Q: The target is a bacterial ATP-binding cassette domain-containing protein.

Its sequence: MSPDCIHQSLHASVPLLDIHEASVMRGDALILDRLSLSLAIGQHTAILGPNGSGKSTLIRLIARQLYPLARRDGAPVIRVFGRDRWNVSELRSLIGIVSPAVQLDYTSDSPLEVFDAVVSGFFSARGLGLDHEVTPSMRERARDALAQMEASHLIGRDMASLSTGEARRVLIARALVHAPRALLLDEPCAGLDPASRRRFLESLRQLARHGTTLLLVTHHVEEILPEIDHVLLLRDGKVLQEGNKETVLTDSAITAAFAMPVHVRRRGDYYSADVD

The starting minibinder: QYYINFLPPGEDYDSEEDKKDKEFEKKFMRDLKKKDPETYKVLVKQIANWFGISVEELEEYIEQ

The predicted pose of the binder on its target:
């Protein structure tokens, strides 16, 4: 055995997420239909699908915000980091989650200052209460996270006063305070103008390059970063197709997933989709 | 055989749909406890473990 076999990373085998045949109903509608997937740490992944394909419900499963359809013969297998038992606060320290619902919650009319919003991530809270002891180390971590998201200038502002892109950066900084191993981003470019979107995507690329595994949930191929090599197509609560970005981002696969004729083009390091 | 999916105990930022689902889920579990206590015991343990709470905490919620 050559010495080169030893440089293979032992950390590359660490599981991020394993789901085995999970189903979810809402009323009479089957939202997830025996969904299975397996993802590893370091495997940046895009979950792509139309609105109504089950993306939001899948996020709730990963976050332990929904117990899937129960079976008499045992619990559905959903493991995060190889474990099927989690305290929710513990899970959220390892997987940061940012979504439109989280953003709406934090940018409501209730006063919430940017720095307090970020530091409150240590307590899994929307802000700081009198019972929260904020240490100097926590303050430093919050400042570093804001700097990492190019949002330090927003300290002192109320969350409700921020633009959509500013709020998104702050919320990602909040998710970063625990130095999570993975970041789950639900529609992270929603509501951004073109210039803000481009700058935001560049910030996400830096996170991916510096070791944070990205799990990007979107219905836009244009948001799939160059650093994301794995794509999973979701339709009607099922994984329609999965694999390397180049094999999945094709006219035929995207047409099948979105149920309309689509032409997929590569433009530099990004893809785009045109409806015929 | 499938029985029920289950939303987390608590009330923060529930949609109207979530509120309706939670009431249905609690009633389903109360009825299951009467009709099939062995299945009830299995499901309560599984759901509690999933949310990282004790069986006692989940049962208090169900009886609300």
């Amino acid at each position: 055995m050559s010495p080169d076999c030893i440089h293979q990373s032992l950390h590359a085998s660490v599981p991020l997420l394993d789901i085995h045949e999970a189903s979810v109903m809402r009323g009479d509608a089957l939202i997830l239909d025996r969904l299975s997937l397996s993802l590893a740490i370091g495997q940046h992944t895009a979950i792509l699908g139309p609105n109504g394909s089950g993306k939001s419900t899948l996020i709730r499963l990963i976050a332990r915000q929904l117990y899937p359809l129960a079976r008499r013969d045992g619990a559905p297998v959903i493991r995060v980091f190889g474990r099927d038992r989690w305290n929710v606060s513990e899970l959220r320290s390892l997987i940061g989650i940012v979504s439109p619902a989280v953003q709406l919650d934090y940018t409501s009319d209730s006063p919430l200052e940017v720095f307090d919003a970020v530091v409150s991530g240590f307590f899994s809270a929307r802000g700081l209460g009198l019972d929260h002891e904020v240490t100097p180390s926590m303050r430093e971590r919050a400042r570093d996270a804001l700097a990492q998201m190019e949002a330090s200038h927003l300290i002192g502002r109320d969350m409700a006063s921020l633009s959509t892109g500013e709020a998104r950066r702050v919320l990602i900084a909040r998710a970063l305070v625990h130095a999570p191993r993975a970041l789950l981003l639900d529609e992270p470019c929603a509501g951004l103008d073109p210039a803000s979107r481009r700058r935001f995507l560049e910030s996400l690329r830096q996170l991916a390059r510096h070791g944070t595994t990205l799990l990007l949930v979107t219905h836009h191929v244009e948001e799939i970063l160059p650093e994301i090599d794995h794509v999973l197509l979701l339709r009607d609560g099922k994984v329609l197709q999965e694999g390397n970005k180049e094999t999945v981002l094709t006219d035929s696969a995207i047409t099948a997933a979105f149920a309309m004729p689509v032409h997929v083009r590569r433009r530099g390091d990004y893809y785009s989709a045109d409806v015929d | 055989q499938y029985y029920i999916n289950f939303l987390p105990p608590g009330e923060d930022y529930d949609s109207e749909e979530d509120k309706k689902d939670k009431e249905f889920e609690k009633k389903f579990m109360r009825d299951l406890k009467k009709k099939d206590p062995e299945t009830y015991k299995v499901l309560v343990k599984q759901i509690a473990n999933w949310f990282g709470i004790s069986v006692e905490e989940l049962e208090e919620y169900i009886e609300q």

A: Every structure and binding effect described here is a computational prediction, not a measurement.

Q: What happens when the binder takes F6W, E17I and T39I?

A: Predicted affinity falls sharply. In the starting binder, loop residue Phe6 rests against target Tyr67 and pairs with its backbone, Glu17 in the first helix forms a salt bridge with target Arg26, and Thr39 in the second helix only grazes target Arg72. The variant cannot be placed reliably on the target, so the cause is unclear. The start remains the running best.

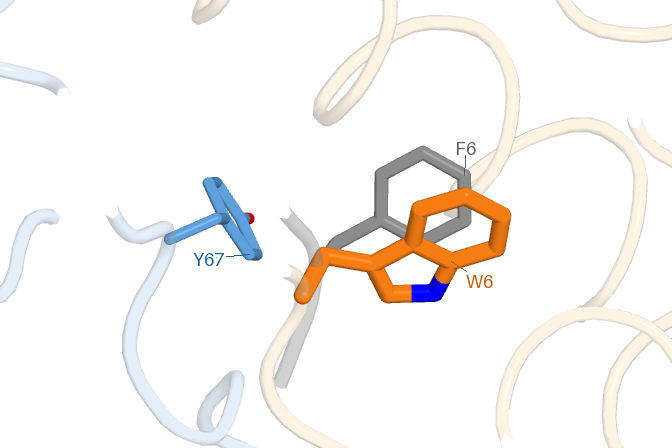
F6W beside target Tyr67, with the old side chain gray, the new one orange and the target's residues blue. Each close-up shows one of several predicted models, with close polar atoms joined by dashes; some don't hold up in repeat predictions, and the text doesn't count them.

Q: What about I4N with F6L?

A: This pair is predicted to be very harmful. Binder Ile4 and Phe6 make backbone hydrogen bonds to target Ala70 and Tyr67, respectively. Their side chains may help hold the loop in shape, but the variant has no dependable bound structure to confirm that.

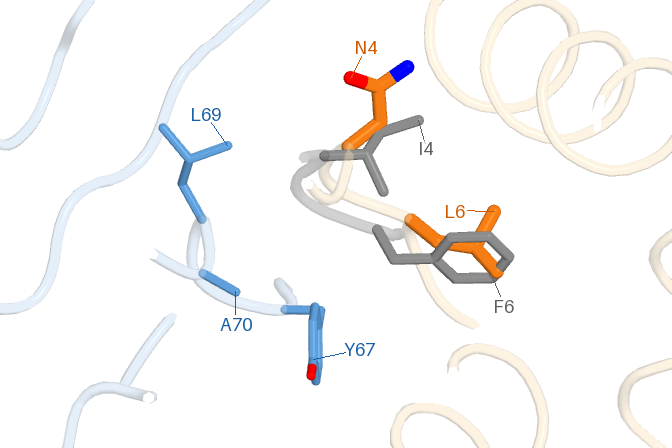
I4N and F6L near target Tyr67, Leu69 and Ala70.

Q: How do N5S, Q46D and W50F fare?

A: They are predicted to strengthen binding, and this variant becomes the running best. Binder Ser5 keeps the asparagine's hydrogen bond to the backbone of target Met25, while its contacts shift from target Pro68 and Leu69 to Val24 and Met25. In the binder's second helix, Asp46 keeps a hydrogen bond to target Tyr67 and lies against that residue instead of Gly74.

Binder Phe50 fills much the same site as the tryptophan, among target Arg64, Leu66, Tyr67, Pro68 and Ile78. It no longer reaches target Leu61, and trades a hydrogen bond to the Leu66 backbone for one from its own backbone to Arg64. Binder Tyr3 and Ile4 lose their backbone bonds to target Ala70. No single change can take the credit.

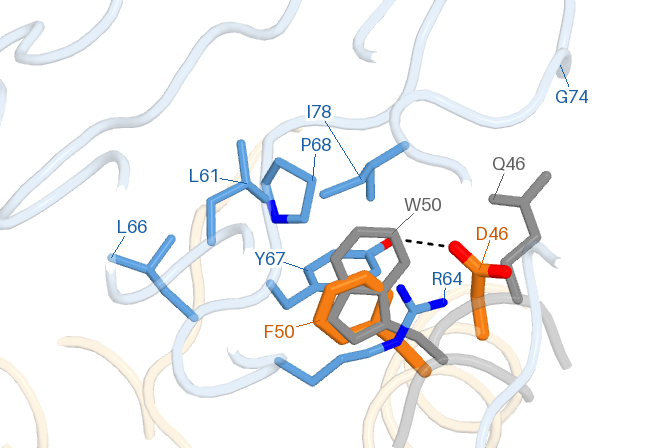
W50F and Q46D among target Leu61, Arg64, Leu66, Tyr67, Pro68, Gly74 and Ile78.

Q: Starting from there, what do F6Y and F50W do?

A: The modelled interaction gets much weaker. Binder Tyr6 makes the same contacts as phenylalanine, and Trp50 regains target Leu61 and the bond to the Leu66 backbone. However, binder Asp46 loses its hydrogen bond to target Tyr67, and binder Asn49 leaves target Arg85. The larger ring may displace the helix, though the added hydroxyl at position 6 could also matter.

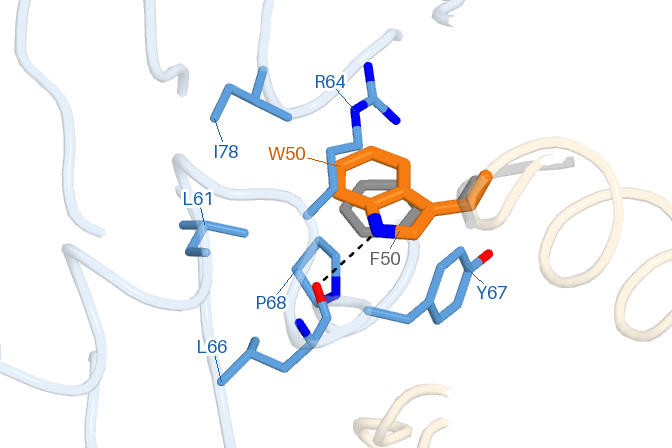
F50W among target Leu61, Arg64, Leu66, Tyr67, Pro68 and Ile78.

Q: And L7D, E17W and F50D?

A: They are predicted to be strongly deleterious, and no trustworthy complex emerges. In the running best, binder Leu7 touches target Leu66, Phe50 occupies its largely nonpolar site, and Glu17 only brushes target Arg26. Burying a carboxylate in place of a hydrophobic side chain is usually costly, which makes the aspartates plausible causes.

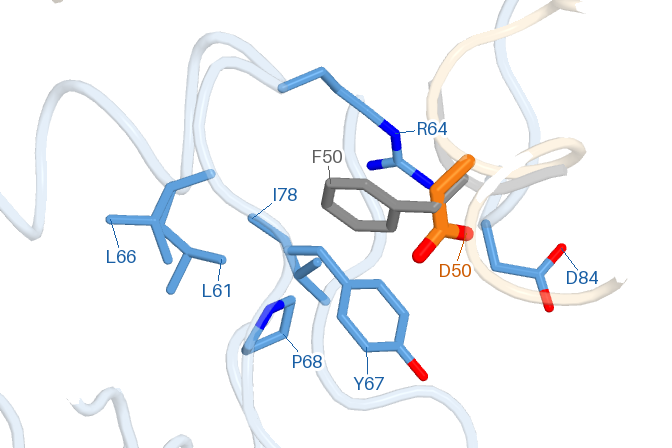
F50D laid onto the earlier design's pose, near target Arg64, Tyr67, Ile78 and Asp84.

Q: What comes of F50N with F51D?

A: Predicted affinity drops steeply. The binder's neighboring phenylalanines together cover the target's stretch from Arg64 to Pro68, and without them the binder finds no clear placement. Small polar side chains probably cannot replace that broad nonpolar surface.

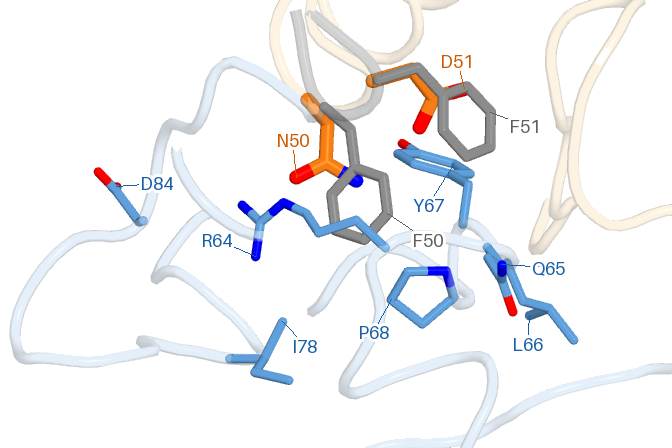
F50N and F51D laid onto the earlier design's pose, near target Arg64 through Pro68, Ile78 and Asp84.

Q: How about S5D and D46E?

A: These are predicted to weaken binding greatly. Binder Asp5 keeps the bond to the backbone of target Met25 and adds contact with Pro68 and Leu69. The longer Glu46, though, loses the hydrogen bond to target Tyr67 and hardly meets it. Binder Leu43 also leaves that tyrosine, and binder Phe50 loses its bond to target Arg64. The second helix may sit less well, or a charge at position 5 may be unwelcome.

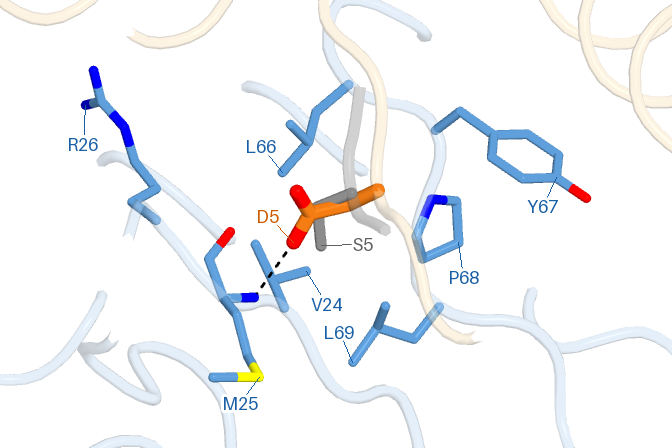
S5D beside target Val24, Met25, Pro68 and Leu69.

Q: What is the effect of S5L with K35N?

A: The modelled interaction gets far weaker, and the bound arrangement becomes uncertain. Binder Lys35, in the first helix, has no lasting target contact, so suspicion falls on Leu5, which is bulkier than serine and lacks a hydroxyl to bond with the backbone of target Met25. An effect of K35N on the binder's fold remains possible.

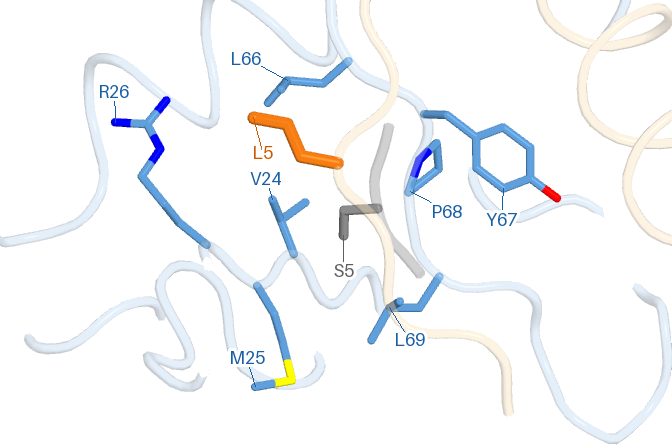
S5L near target Val24 through Arg26 and Leu66 through Leu69.

Q: And Y2E with P8N?

A: Predicted affinity rises, and both changes are carried into the new running best. Binder Tyr2 has no stable partner, whereas Glu2 forms a salt bridge with target Arg72. Further along the loop, Pro8 simply rests against target Gln65. Asn8 keeps that contact, pairs its backbone with that of Gln65, and hydrogen-bonds to the backbone of target Arg64. Replacing proline frees a backbone NH, which may allow the pairing.

Binder Glu11 also gains contact with target Gln65 and a salt bridge to Arg92, while binder Phe50 slips off target Leu66. Either change, or both, could supply the gain.

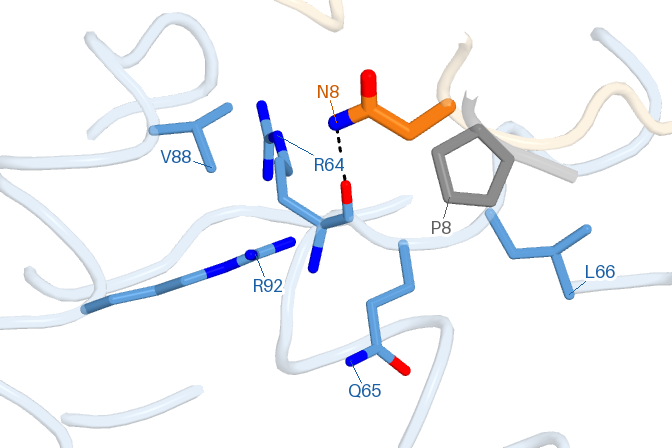
P8N near target Arg64, Gln65, Leu66, Val88 and Arg92.

Q: What do L7S and F50I do to that design?

A: They are predicted to be highly harmful, leaving no convincing bound structure. Binder Leu7 makes only glancing contact with target Arg60, Gln65 and Leu66, while Phe50 is well seated against target Arg64, Tyr67, Pro68 and Ile78. A branched isoleucine may be a poor substitute for the flat ring, although Ser7 could also unsettle the loop.

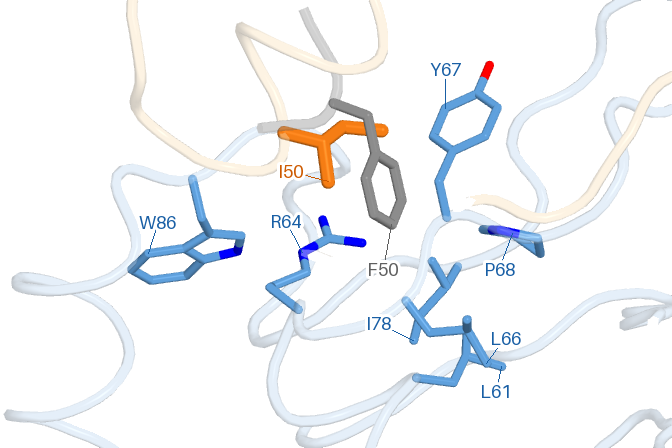
F50I near target Leu61, Arg64, Tyr67, Pro68, Ile78 and Trp86.

Q: How does Y3W with D18E compare?

A: Predicted affinity falls. Binder Tyr3 lies against target Ala70, whereas Trp3 merely skims Leu69. In the first helix, Glu18 preserves the aspartate's salt bridge to target Arg60. The cost could come from a poorer fit of the large ring or from the longer, more flexible acid.

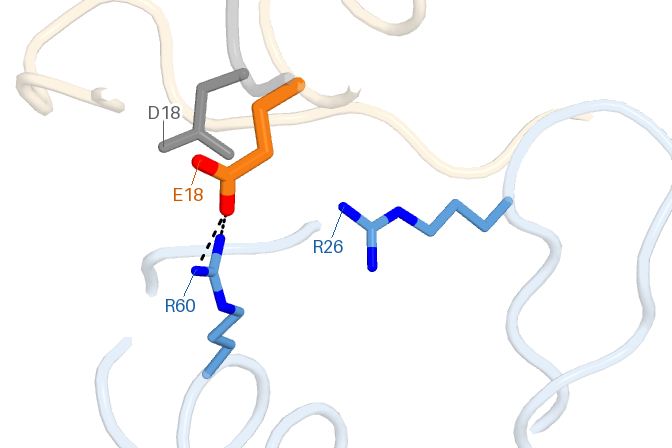
D18E beside target Arg26 and Arg60.

Q: What about E2S, E11Q and F50L?

A: Together they are predicted to weaken binding substantially. Binder Ser2 and Gln11 lack the charge for the salt bridges to target Arg72 and Arg92. Binder Leu50 still meets target Arg64 and Tyr67, but loses Pro68, Ile78 and the hydrogen bond to Arg64. Both lost charge pairing and an underfilled site could contribute.

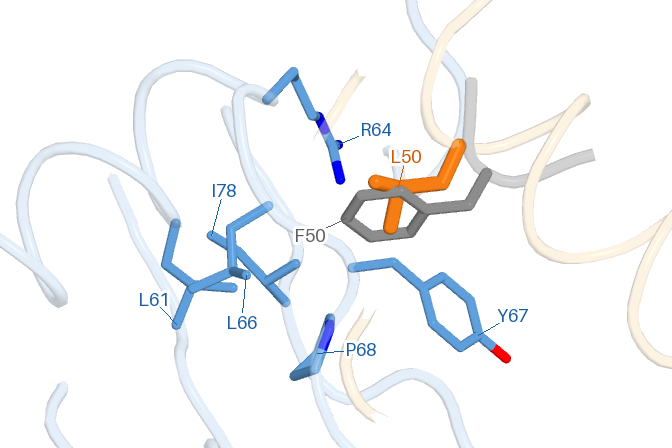
F50L among target Leu61, Arg64, Leu66, Tyr67, Pro68 and Ile78.

Q: And N8S with E11Q?

A: This variant is predicted to be about neutral, so the running best stays. Binder Ser8 keeps the backbone pairing with target Gln65 but loses the bond to Arg64, and Gln11 gives up the salt bridge to target Arg92. Those lost interactions appear dispensable, though new contacts from binder Phe50 to target Leu66 and Phe51 to target Arg64 may compensate. E11Q alone is therefore unlikely to explain the previous variant's drop.

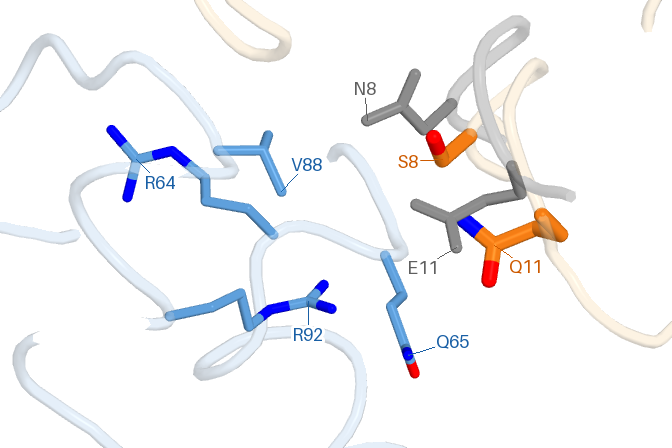
N8S and E11Q near target Arg64, Gln65, Val88 and Arg92.

Q: What follows from D12N, E17L and F51L?

A: Predicted affinity is essentially unchanged, and the changes are not kept. Binder Leu51 covers target Leu66 and Tyr67 as phenylalanine does, suggesting that a ring is optional here. Binder Leu17 gives up the salt bridge to target Arg26, while binder Leu7 gains contact with that arginine. At loop position 12, previously without a steady partner, asparagine just grazes target Asp105.

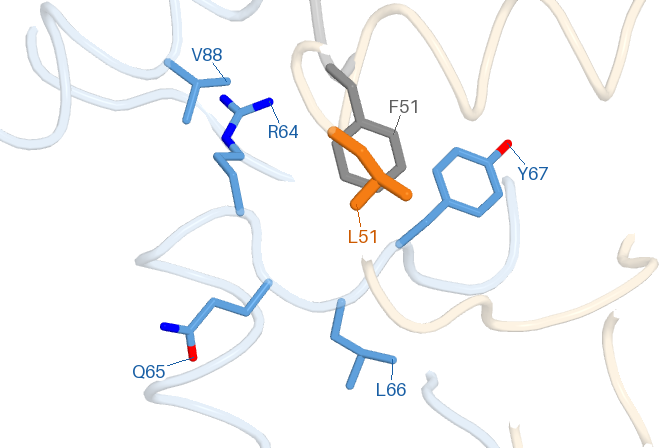
F51L beside target Arg64, Gln65, Leu66, Tyr67 and Val88.

Q: How do I4M, D18Q and F50W turn out?

A: They are predicted to be severely deleterious. Binder Met4, like isoleucine, only skims target Tyr67 through Leu69. Uncharged Gln18 loses the salt bridge to target Arg60. Binder Trp50 reaches target Leu61 and again bonds to the Leu66 backbone instead of Arg64. Both returns to tryptophan accompany large losses, which suggests a poorer fit, but neither isolates it, and here the missing salt bridge may matter too.

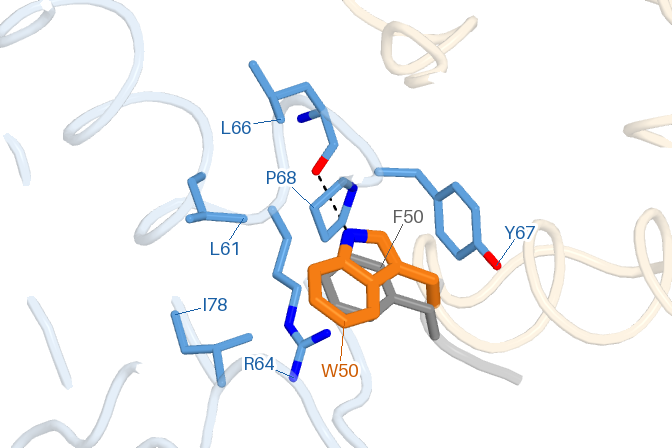
F50W with target Leu61, Arg64, Leu66, Tyr67, Pro68 and Ile78.

Q: What about Y3E with F50Y?

A: The pair is predicted to be harmless, without displacing the running best. Binder Glu3 has only faint contact with target Leu69 and Ala70, so the tyrosine's fit against Ala70 seems inessential. Binder Tyr50 retains the phenylalanine's contacts, including the bond to target Arg64, and adds contact with Leu66 and a hydrogen bond to its backbone. Tryptophan makes that added bond too, so ring size and shape probably matter more than the bond.

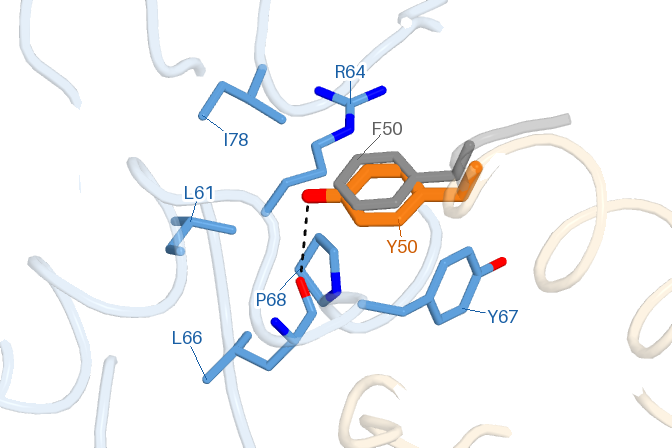
F50Y among target Leu61, Arg64, Leu66, Tyr67, Pro68 and Ile78.

Q: And S5M with I47V?

A: The modelled interaction gets markedly weaker. Binder Met5 replaces serine's side-chain hydrogen bond to target Met25 with a backbone pairing, and leans on target Val24 and Arg26. In the second helix, Val47 still meets target Tyr67, as isoleucine does. Extra bulk at position 5 or less at 47 may hurt, but the contacts do not clearly explain so large a loss.

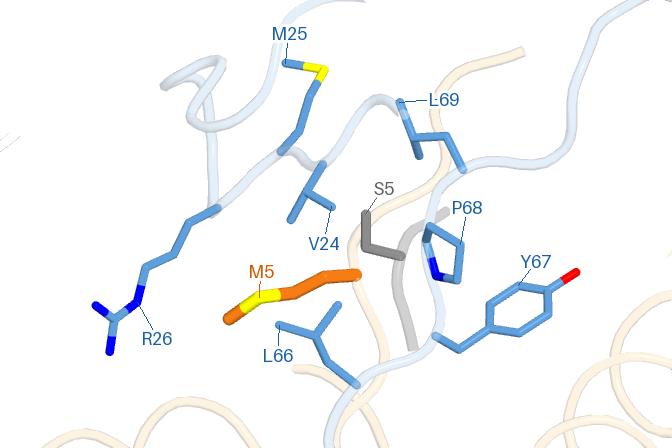
S5M near target Val24, Met25, Arg26 and Leu66 through Leu69.

Q: Which design is best overall?

A: It is the one carrying Y2E, N5S, P8N, Q46D and W50F, which is predicted to bind far more strongly than the start.

Its sequence: QEYISFLNPGEDYDSEEDKKDKEFEKKFMRDLKKKDPETYKVLVKDIANFFGISVEELEEYIEQ

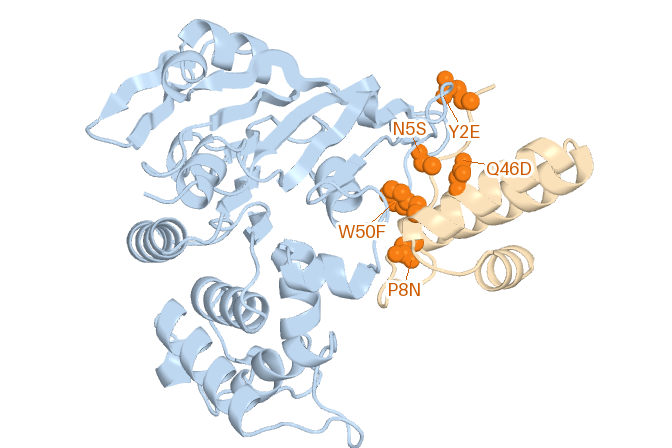
The whole final complex, with the target pale blue, the binder pale orange and the side chains that differ from the start as orange spheres.

Q: What does this target want from a binder?

A: The predictions favor covering the target's Arg64 to Pro68 loop, especially Tyr67, which binder Phe6, Leu43, Asp46, Ile47, Phe50 and Phe51 surround. Because the changes come in groups, each preference is an inference. Binder position 50 suits a single aromatic ring, phenylalanine or tyrosine, while 51 accepts leucine as well as phenylalanine.

In the binder's loop, they favor a small hydrogen-bonding serine at 5 facing target Met25, phenylalanine at 6, and a residue at 8, such as asparagine or serine, whose backbone can pair with target Gln65. Acidic binder residues Glu2, Asp18 and Asp21 complement target Arg72, Arg60 and Arg26, respectively, whereas the salt bridges from binder Glu11 and Glu17 appear optional.

The predictions argue against aliphatic or small polar residues at binder position 50, or a return to tryptophan there. They also disfavor variants that put bulky nonpolar or acidic side chains at 5, replace Phe6 or Asp18, make Leu7 polar, lengthen Asp46 to glutamate or shorten Ile47.